Fitting a nanobody to the UPF0102 protein ENR17_00985

The surface this nanobody covers on ENR17_00985, a UPF0102 protein from Bacteroidota, takes in one face of a helix, a short strand with the loop leading into it, and the tail of the chain. Acidic side chains lie there beside aromatic and other nonpolar ones. Every structure and binding effect described here is a computational prediction, not a measurement.

Target sequence: MPSNLETGKQGEQIATEFLEAKGWRIAERNWRAGRGEIDLIAWAEERLLVFVEVKTRAGDGFGGPEEAVDARKQDIMARTAGAYMEHIGYDWEIRFDIVAVLLKGDKVLEIRHVEDAFFPM

Starting nanobody: EVQLQESGGGLVQAGGSLRLSCAASGSPSRIKLMGWYRQAPGKQREVVAVIYNDQKATYVDSVKGRFTISRDNAKNTVYLQMNSLKPEDTAVYYCNVLAISDDGGTEWGKGTLVTVSS

Computed backbone of the complex, before any changes:
Amino acid sequence: MPSNLETGKQGEQIATEFLEAKGWRIAERNWRAGRGEIDLIAWAEERLLVFVEVKTRAGDGFGGPEEAVDARKQDIMARTAGAYMEHIGYDWEIRFDIVAVLLKGDKVLEIRHVEDAFFPM
Amino acid sequence: EVQLQESGGGLVQAGGSLRLSCAASGSPSRIKLMGWYRQAPGKQREVVAVIYNDQKATYVDSVKGRFTISRDNAKNTVYLQMNSLKPEDTAVYYCNVLAISDDGGTEWGKGTLVTVSS
């Protein structure tokens, strides 16, 4: 079985390809500032920058509410997103999404894209 | 460190109006966006409206057409004009900001209570 690190990298690659198939442009992967990290940063439209949390699970199904992002992590993501916006000089609309990827070995069983999953502050 | 102070709440009859204000003070960093949130008794805090530096605003569906968010960037102040108020708008209203800060994030304030009677 692949390691947790390899499973996470696999899930992020799958999420990247999924979003690109929707016509999104991936700007960054695993972008870091301070103590925060954002799994994917992508352009859904010219003036819509989306910060994406990728949740990868191995097994036969999603575990329900563990797909959520808790308040502490939401706060860290918001600060990290603000740092990215400053880094590229971007002052317009943003959104926070979750992409959940369910794997069984190398097989993708399900991808869920939760648009506008939360708006942290 | 950024400090937030909400004001403008009160008791109003349904159909009435209130205007909320929130000033960001202390050692403000560059602010990317500002927002209004609310927490009704027994519920989680939810976003009401967000406004970006270009004055574009987004709203939760339940307040569209009734509430207007605006910002004064010179004063680092965000406003919420609330019209056609309904009893379900009763909540403590909070503001918050997304700012670039070397000193960490922004702490939530005490909020301002809005009570809408039927």
């Amino acid at each position: 079985m692949p390691s947790n690190l390899e499973t996470g990298k696999q899930g992020e690659q799958i999420a990247t390809e999924f979003l690109e198939a929707k016509g999104w442009r991936i700007a960054e992967r695993n972008w870091r500032a301070g103590r925060g990290e954002i799994d994917l940063i992508a352009w859904a439209e010219e003036r819509l920058l989306v910060f994406v949390e990728v949740k990868t699970r191995a097994g036969d199904g999603f575990g329900g509410p563990e797909e959520a992002v808790d308040a502490r992590k939401q706060d860290i993501m918001a600060r990290t997103a603000g740092a990215y916006m400053e880094h590229i000089g971007y002052d317009w609309e943003i959104r926070f999404d979750i992409v959940a990827v369910l794997l069984k070995g190398d097989k993708v069983l399900e991808i869920r894209h939760v648009e506008d999953a939360f708006f942290p502050m | 460190e950024v400090q937030l102070q909400e004001s403008g709440g009160g008791l109003v009859q349904a159909g009435g109006s209130l205007r909320l204000s929130c000033a960001a003070s202390g050692s403000p960093s560059r602010i990317k966006l500002m927002g209004w949130y609310r927490q009704a008794p027994g519920k989680q805090r939810e976003v009401v409206a967000v406004i970006y530096n270009d004055q574009k605003a987004t709203y939760v569906d339940s307040v569209k057409g009734r509430f207007t968010i605006s910002r004064d960037n010179a004063k680092n102040t965000v406003y919420l004009q609330m019209n056609s108020l309904k009893p379900e708008d009763t909540a403590v209203y909070y503001c918050n900001v997304l700012a670039i800060s070397d000193d960490g994030g922004t702490e939530w304030g005490k909020g301002t209570l809005v009570t809408v009677s039927s």

Residues are numbered sequentially along each chain, not by an antibody scheme. Swaps are always in the binder, and each round is compared with the working design, the best so far, which at first is the starting nanobody.

Could you say whether the binder attaches better after Val50→Ile + Tyr52→Asn? No, it is predicted to attach far less well. In the working design's CDR2, Val50 rests on the target's Phe119, while Tyr52 lies against the target's Trp92 and Glu93 and hydrogen-bonds to the backbone of its Ile94. The variant has no reliable pose. Losing the ring or crowding Phe119 could each be responsible.

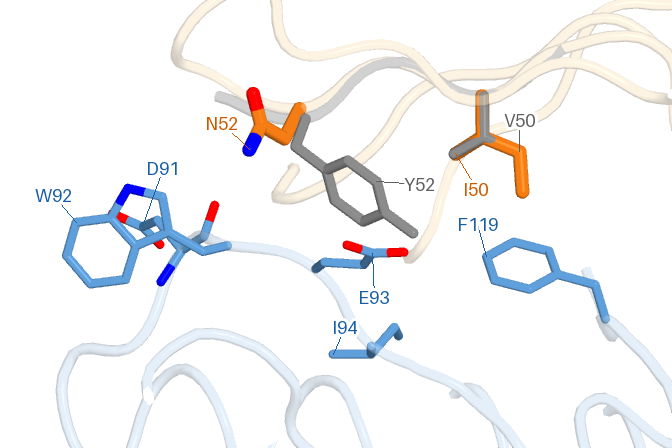
Val50→Ile + Tyr52→Asn laid onto the earlier pose near the target's Trp92, Glu93, Ile94 and Phe119, with old side chains gray, new ones orange and target residues blue. Here and below, any dashes link polar atoms that lie close in one sampled model; some don't hold up in repeat predictions, and the text doesn't count them.

What does Asn53→Arg do to affinity? It leaves predicted affinity about the same. Asn53 in CDR2 sits against the target's Asp91, but the arginine only grazes that acid and forms no salt bridge. The binder's Arg30 also stops packing against the target's Glu86. The swap is not kept.

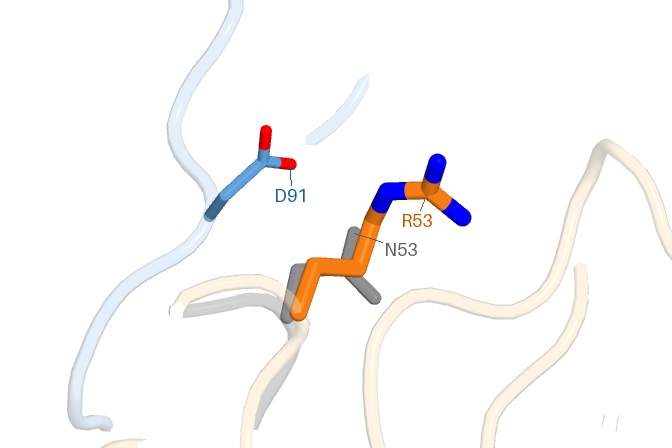
Asn53→Arg with the target's Asp91.

Is Gly35→Tyr + Tyr52→Leu likely to harm binding? Yes, the predicted harm is large. Gly35 in CDR1 only brushes the target's Met121, and a tyrosine there needs much more room. Leucine at 52 has neither a ring nor a polar tip. With no dependable pose, either explanation remains a guess.

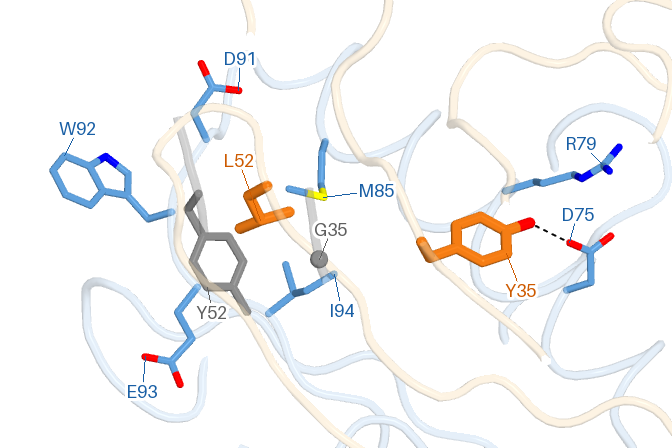
Gly35→Tyr + Tyr52→Leu with target residues including Met85, Trp92 and Ile94.

How would binding shift with Tyr52→Ile + Leu98→Thr? It is predicted to weaken. Besides replacing the tyrosine, this shortens Leu98 in CDR3, which lies on Ala78 and Gly82 of the target's helix. Such small residues leave a shallow surface that a leucine can cover and a threonine may not. No convincing pose emerges to separate the effects.

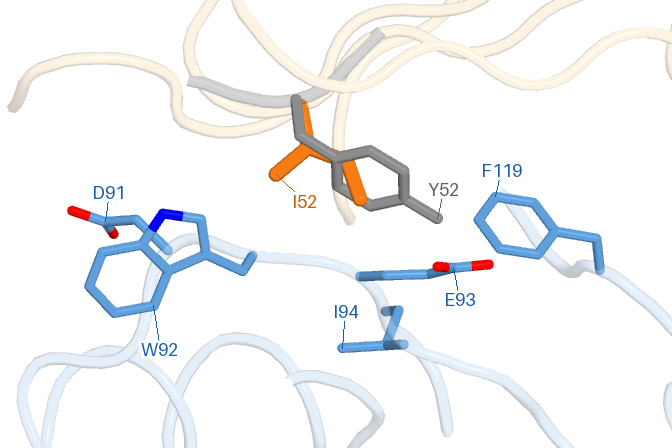
Tyr52→Ile laid onto the earlier pose near the target's Trp92, Glu93 and Ile94.

Does Val97→Thr + Gly104→Asp enhance binding? No, it reduces predicted binding. These CDR3 positions have only glancing contact with the target's Met121 and Arg79, respectively. The variant cannot be placed with confidence, and the old contacts do not explain the loss.

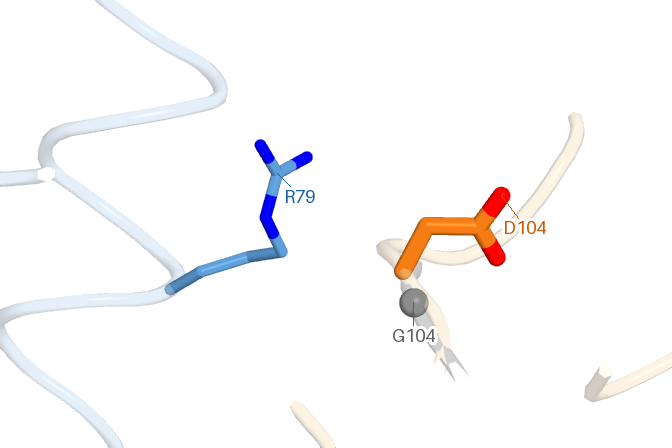
Gly104→Asp with the target's Arg79.

Does Asp54→Glu + Leu98→Ser make the binder stick better? No, predicted binding becomes much worse. Asp54 in CDR2 touches and hydrogen-bonds to the target's Trp92, and glutamate would carry the charge farther out. Serine gives up most of the leucine's nonpolar cover on the helix. Either could matter, and the pose is too uncertain to tell.

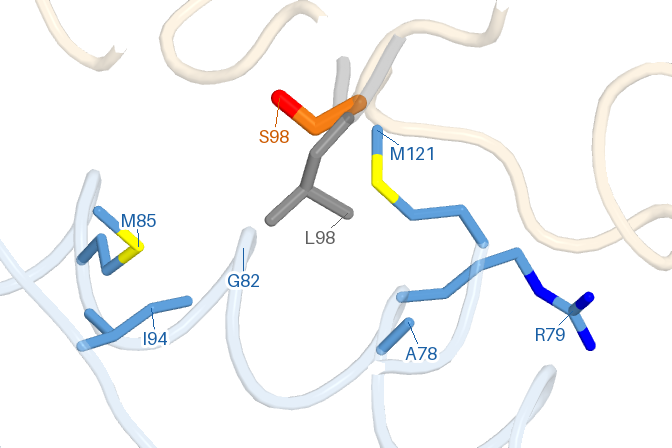
Leu98→Ser laid onto the earlier pose near the target's Ala78 and Gly82.

Does the binder attach better after Tyr52→Phe + Val97→Asn? No, it is expected to attach far less well, and has no trustworthy pose. Phenylalanine keeps the ring but lacks the hydroxyl, which may matter beside the target's strand. However, Val97 hardly meets the target and may support the binder's own fold, so asparagine there could equally be the cause.

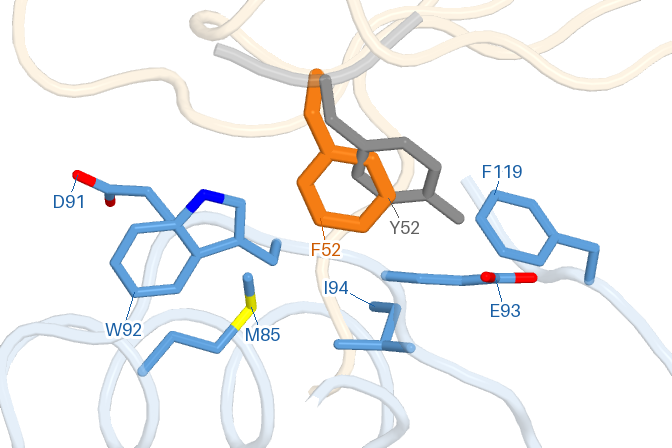
Tyr52→Phe laid onto the earlier pose near the target's Trp92, Glu93 and Ile94.

What does Asp54→Ser + Thr58→Lys do to affinity? It raises predicted affinity, and this becomes the working design. Ser54 still touches the target's Trp92 and now also nestles against its Asp91, making hydrogen bonds to that residue's backbone. Farther along CDR2, Thr58 only skimmed the target's Glu93, whereas Lys58 forms salt bridges with Glu93 and Asp116. The binder's Lys56 gives up Glu93 and leans on Trp92. Removing a negative charge and adding a positive one both plausibly suit this acidic patch, though their shares are unknown.

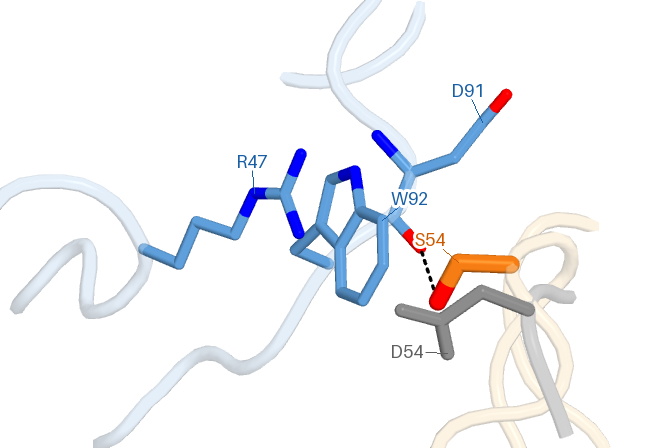
Asp54→Ser with the target's Asp91 and Trp92.

Is Lys56→Arg likely to be harmful? No, it is predicted to be about neutral. Arginine keeps the lysine's contact with the target's Trp92 and adds a salt bridge to its Glu93. The binder's Lys58 already pairs with that acid in the working design, so another partner may add little. Lys56 stays.

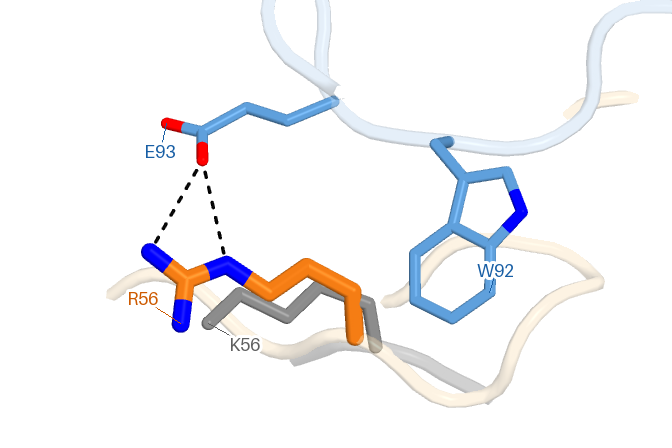
Lys56→Arg with the target's Trp92 and Glu93.

How would binding shift with Ser54→Asn + Val97→Ile? It would likely weaken. Asn54 keeps contact with the target's Trp92 but loses the serine's hydrogen bonds to Asp91. The binder's Tyr52 and Lys56 come off Trp92 and its Asn53 leaves Asp91, although Lys56 regains Glu93. Ile97 stays as peripheral as the valine. This suggests that the larger residue at 54 disturbs the fit, without excluding an effect from 97.

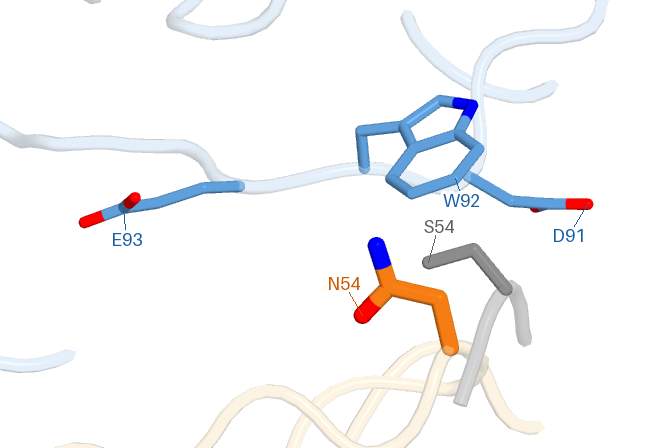
Ser54→Asn with the target's Asp91, Trp92 and Glu93.

Does Gly105→Ser enhance binding? No, predicted binding is essentially unaltered. Glycine and serine alike only graze the target's Arg79 from this CDR3 position, so the added hydroxyl seems to find nothing useful. The swap is dropped.

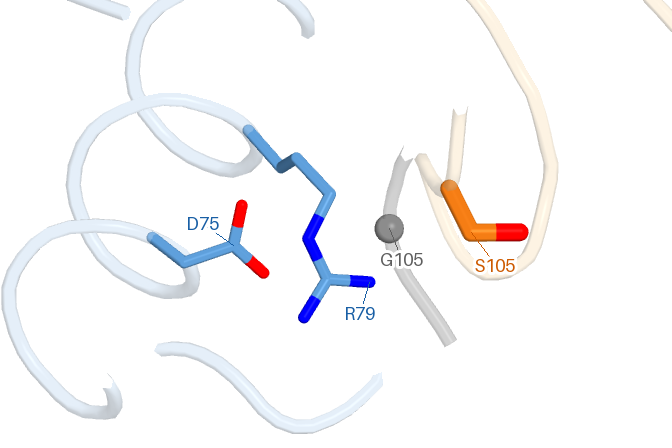
Gly105→Ser with the target's Asp75 and Arg79.

Does Lys32→Ala + Asn53→Arg make the binder stick better? Yes, it improves predicted binding, and both swaps enter the working design. Lys32 in CDR1 lay on the target's Met85 and Glu86 and formed a salt bridge with its Asp91. Ala32 touches only Met85, and Arg53 takes over the salt bridge. The pose shifts, bringing the binder's Leu98 onto the target's Phe96 and its Ile100 onto Met85. Ser54 trades its hydrogen bonds to Asp91 for one to Glu93, and Tyr52 leaves Trp92. Arg53 made no difference earlier, so removing the lysine may free Asp91 for it, though positions 54 and 58 have also changed since then.

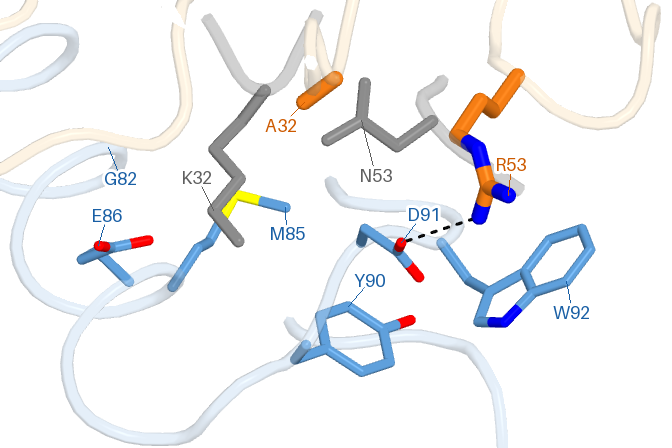
Lys32→Ala + Asn53→Arg with the target's Met85, Glu86 and Asp91.

Does the binder attach better after Lys56→Arg in this setting? Yes, it is predicted to attach better, and the swap is kept. Lys56 was just skimming the target's Glu93. Arg56 forms salt bridges with Glu93 and Asp116 and hydrogen-bonds to the backbone of Ile94, which the binder's Tyr52 stops doing. The binder's Arg53 and Lys58 gain hydrogen bonds to the backbones of Asp91 and Asp116, respectively, while its Leu98 leaves Phe96. The same swap was neutral before, so the shifted pose probably puts these partners within reach of arginine's broad, charged end.

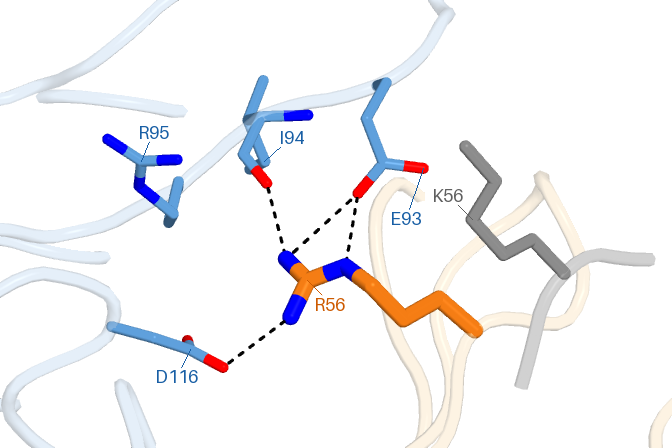
Lys56→Arg with the target's Glu93, Ile94 and Asp116.

What does Leu98→Met do to affinity? It reduces predicted affinity, so leucine stays. Leu98 touches the target's Ala78 and Met121, while methionine keeps Ala78 and extends to Ala81, Ile94 and Phe96. The binder's Tyr37 and Trp108 gain contacts on the target's tail, but its Leu33 loses Met121, and Arg56 and Lys58 lose their hydrogen bonds to the backbones of Ile94 and Asp116. The longer side chain may gain its reach at the expense of CDR2's fit.

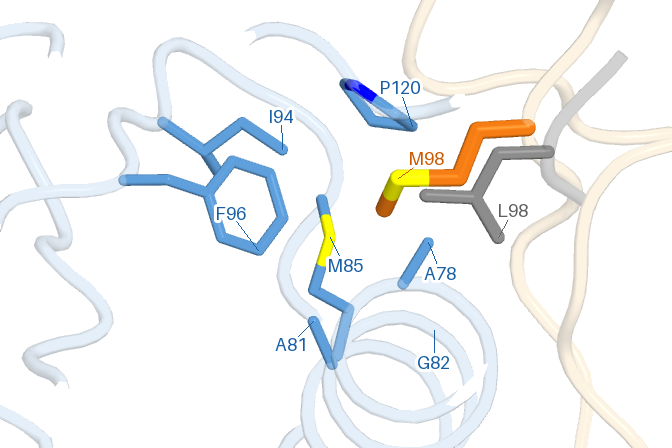
Leu98→Met with the target's Ala78, Ala81, Ile94 and Phe96.

Is Ile100→Asn + Ser101→Trp likely to be harmful? Yes, it is predicted to be very harmful. In CDR3, Ile100 lies across the target's Met85, Glu86 and Asp91, and the backbone of Ser101 hydrogen-bonds to that of the target's Gly82 and Ala83. Asn100 touches only Ala83 and Glu86, and Trp101 finds no lasting contact. The pose moves, and the binder's Arg53, Ser54 and Arg56 lose hydrogen bonds, though Tyr52 returns to its earlier contacts with Glu93 and Ile94. Lost nonpolar cover and added bulk could both unseat the loop.

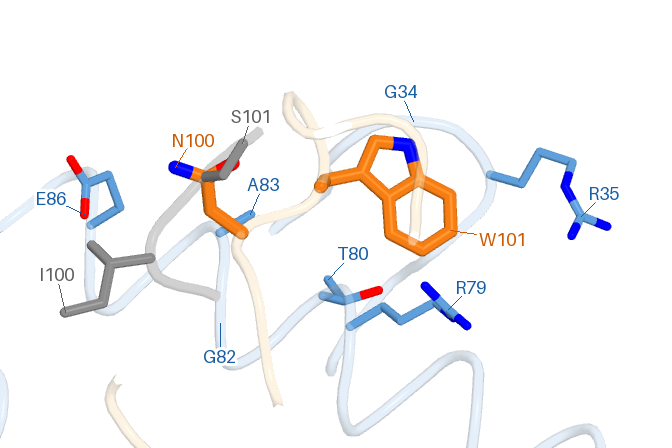
Ile100→Asn + Ser101→Trp, with the old binder laid onto the new pose, near the target's Gly82, Ala83 and Glu86.

How would binding shift with Arg30→Lys + Gly104→Thr? It would probably stay about the same. Arg30 in CDR1 now hardly reaches the target, whereas Lys30 forms a salt bridge with its Asp91. Thr104 gains a backbone hydrogen bond to the target's Arg79, and the binder's Asp102 gains one to Glu86. These additions bring no clear benefit, perhaps because they compete with water, and neither swap is kept.

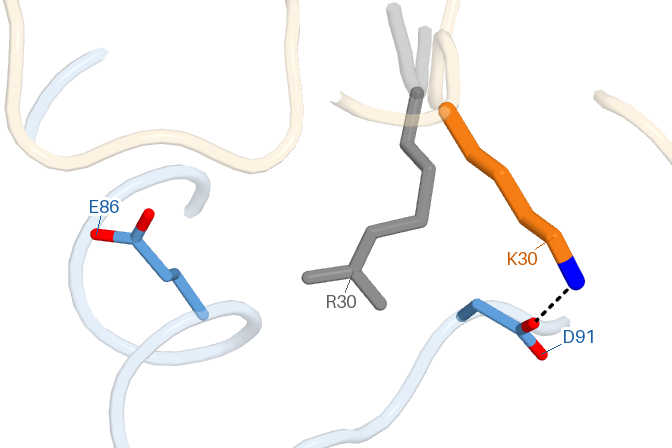
Arg30→Lys with the target's Glu86 and Asp91.

Does Ile100→Asn + Asp102→Asn enhance binding? No, it greatly reduces predicted binding. Asn100 gives up the isoleucine's contact with the target's Met85 and merely brushes the helix, while position 102 is marginal before and after. The binder's Ala32 also slips from Met85 to Asp91, and its Arg56 loses Asp116 and the Ile94 backbone, which Tyr52 takes back. Asn100 appears in both of the recent large losses, which points toward it, but it is never tested alone.

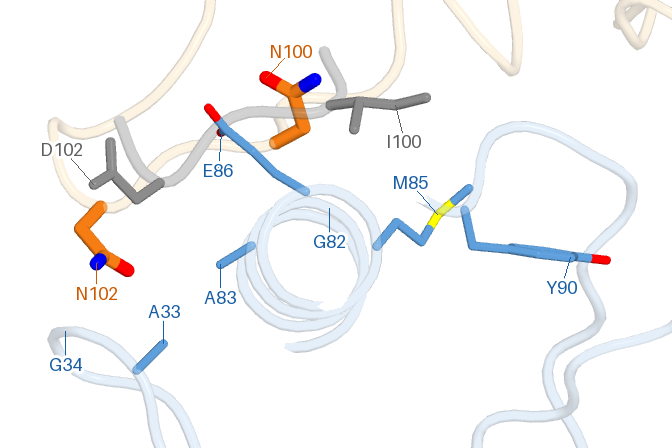
Ile100→Asn + Asp102→Asn with the target's Gly82, Ala83, Met85 and Glu86.

The best design overall carries Lys32→Ala + Asn53→Arg + Asp54→Ser + Lys56→Arg + Thr58→Lys. It is predicted to bind far better than the starting nanobody, and its interface is modelled with confidence.

Final nanobody: EVQLQESGGGLVQAGGSLRLSCAASGSPSRIALMGWYRQAPGKQREVVAVIYRSQRAKYVDSVKGRFTISRDNAKNTVYLQMNSLKPEDTAVYYCNVLAISDDGGTEWGKGTLVTVSS

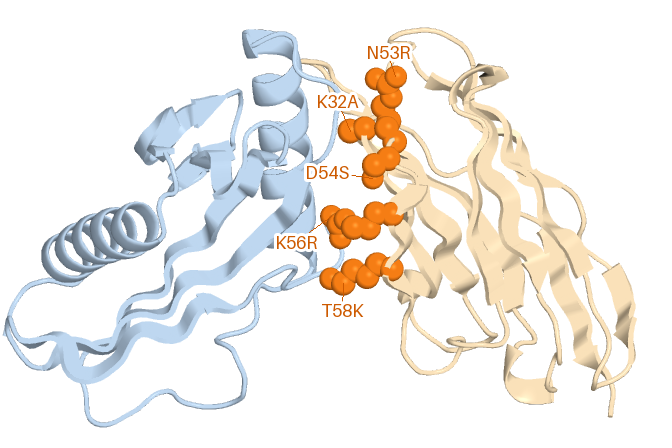
The whole final complex, with the target pale blue, the binder pale orange and the side chains that differ from the start as orange spheres.

The predictions favor a binder that meets the target's Asp91, Glu93 and Asp116 with long, positive side chains: Arg53, Arg56 and Lys58, which also hydrogen-bond to the target's backbone. They go with small, uncharged residues nearby, alanine at 32 and serine at 54. Placement seems to count as much as charge, since Arg53 and Arg56 each make no difference in an earlier setting.

On the target's helix, the predictions favor branched nonpolar side chains, Leu98 against Ala78 and Ile100 against Met85, with Ser101 lying backbone to backbone with Gly82 and Ala83. The target's Phe119, Pro120 and Met121 are covered by the binder's Leu33, Tyr37, Val47, Val50 and Val60, and its Ile94 by Tyr52.

What the predictions disfavor is methionine at binder position 98 and, less certainly because those swaps come in pairs, replacing Tyr52 or Val97, enlarging position 54, or putting polar residues at 98 or 100. Extra contacts around positions 30 and 104 offer no clear predicted gain.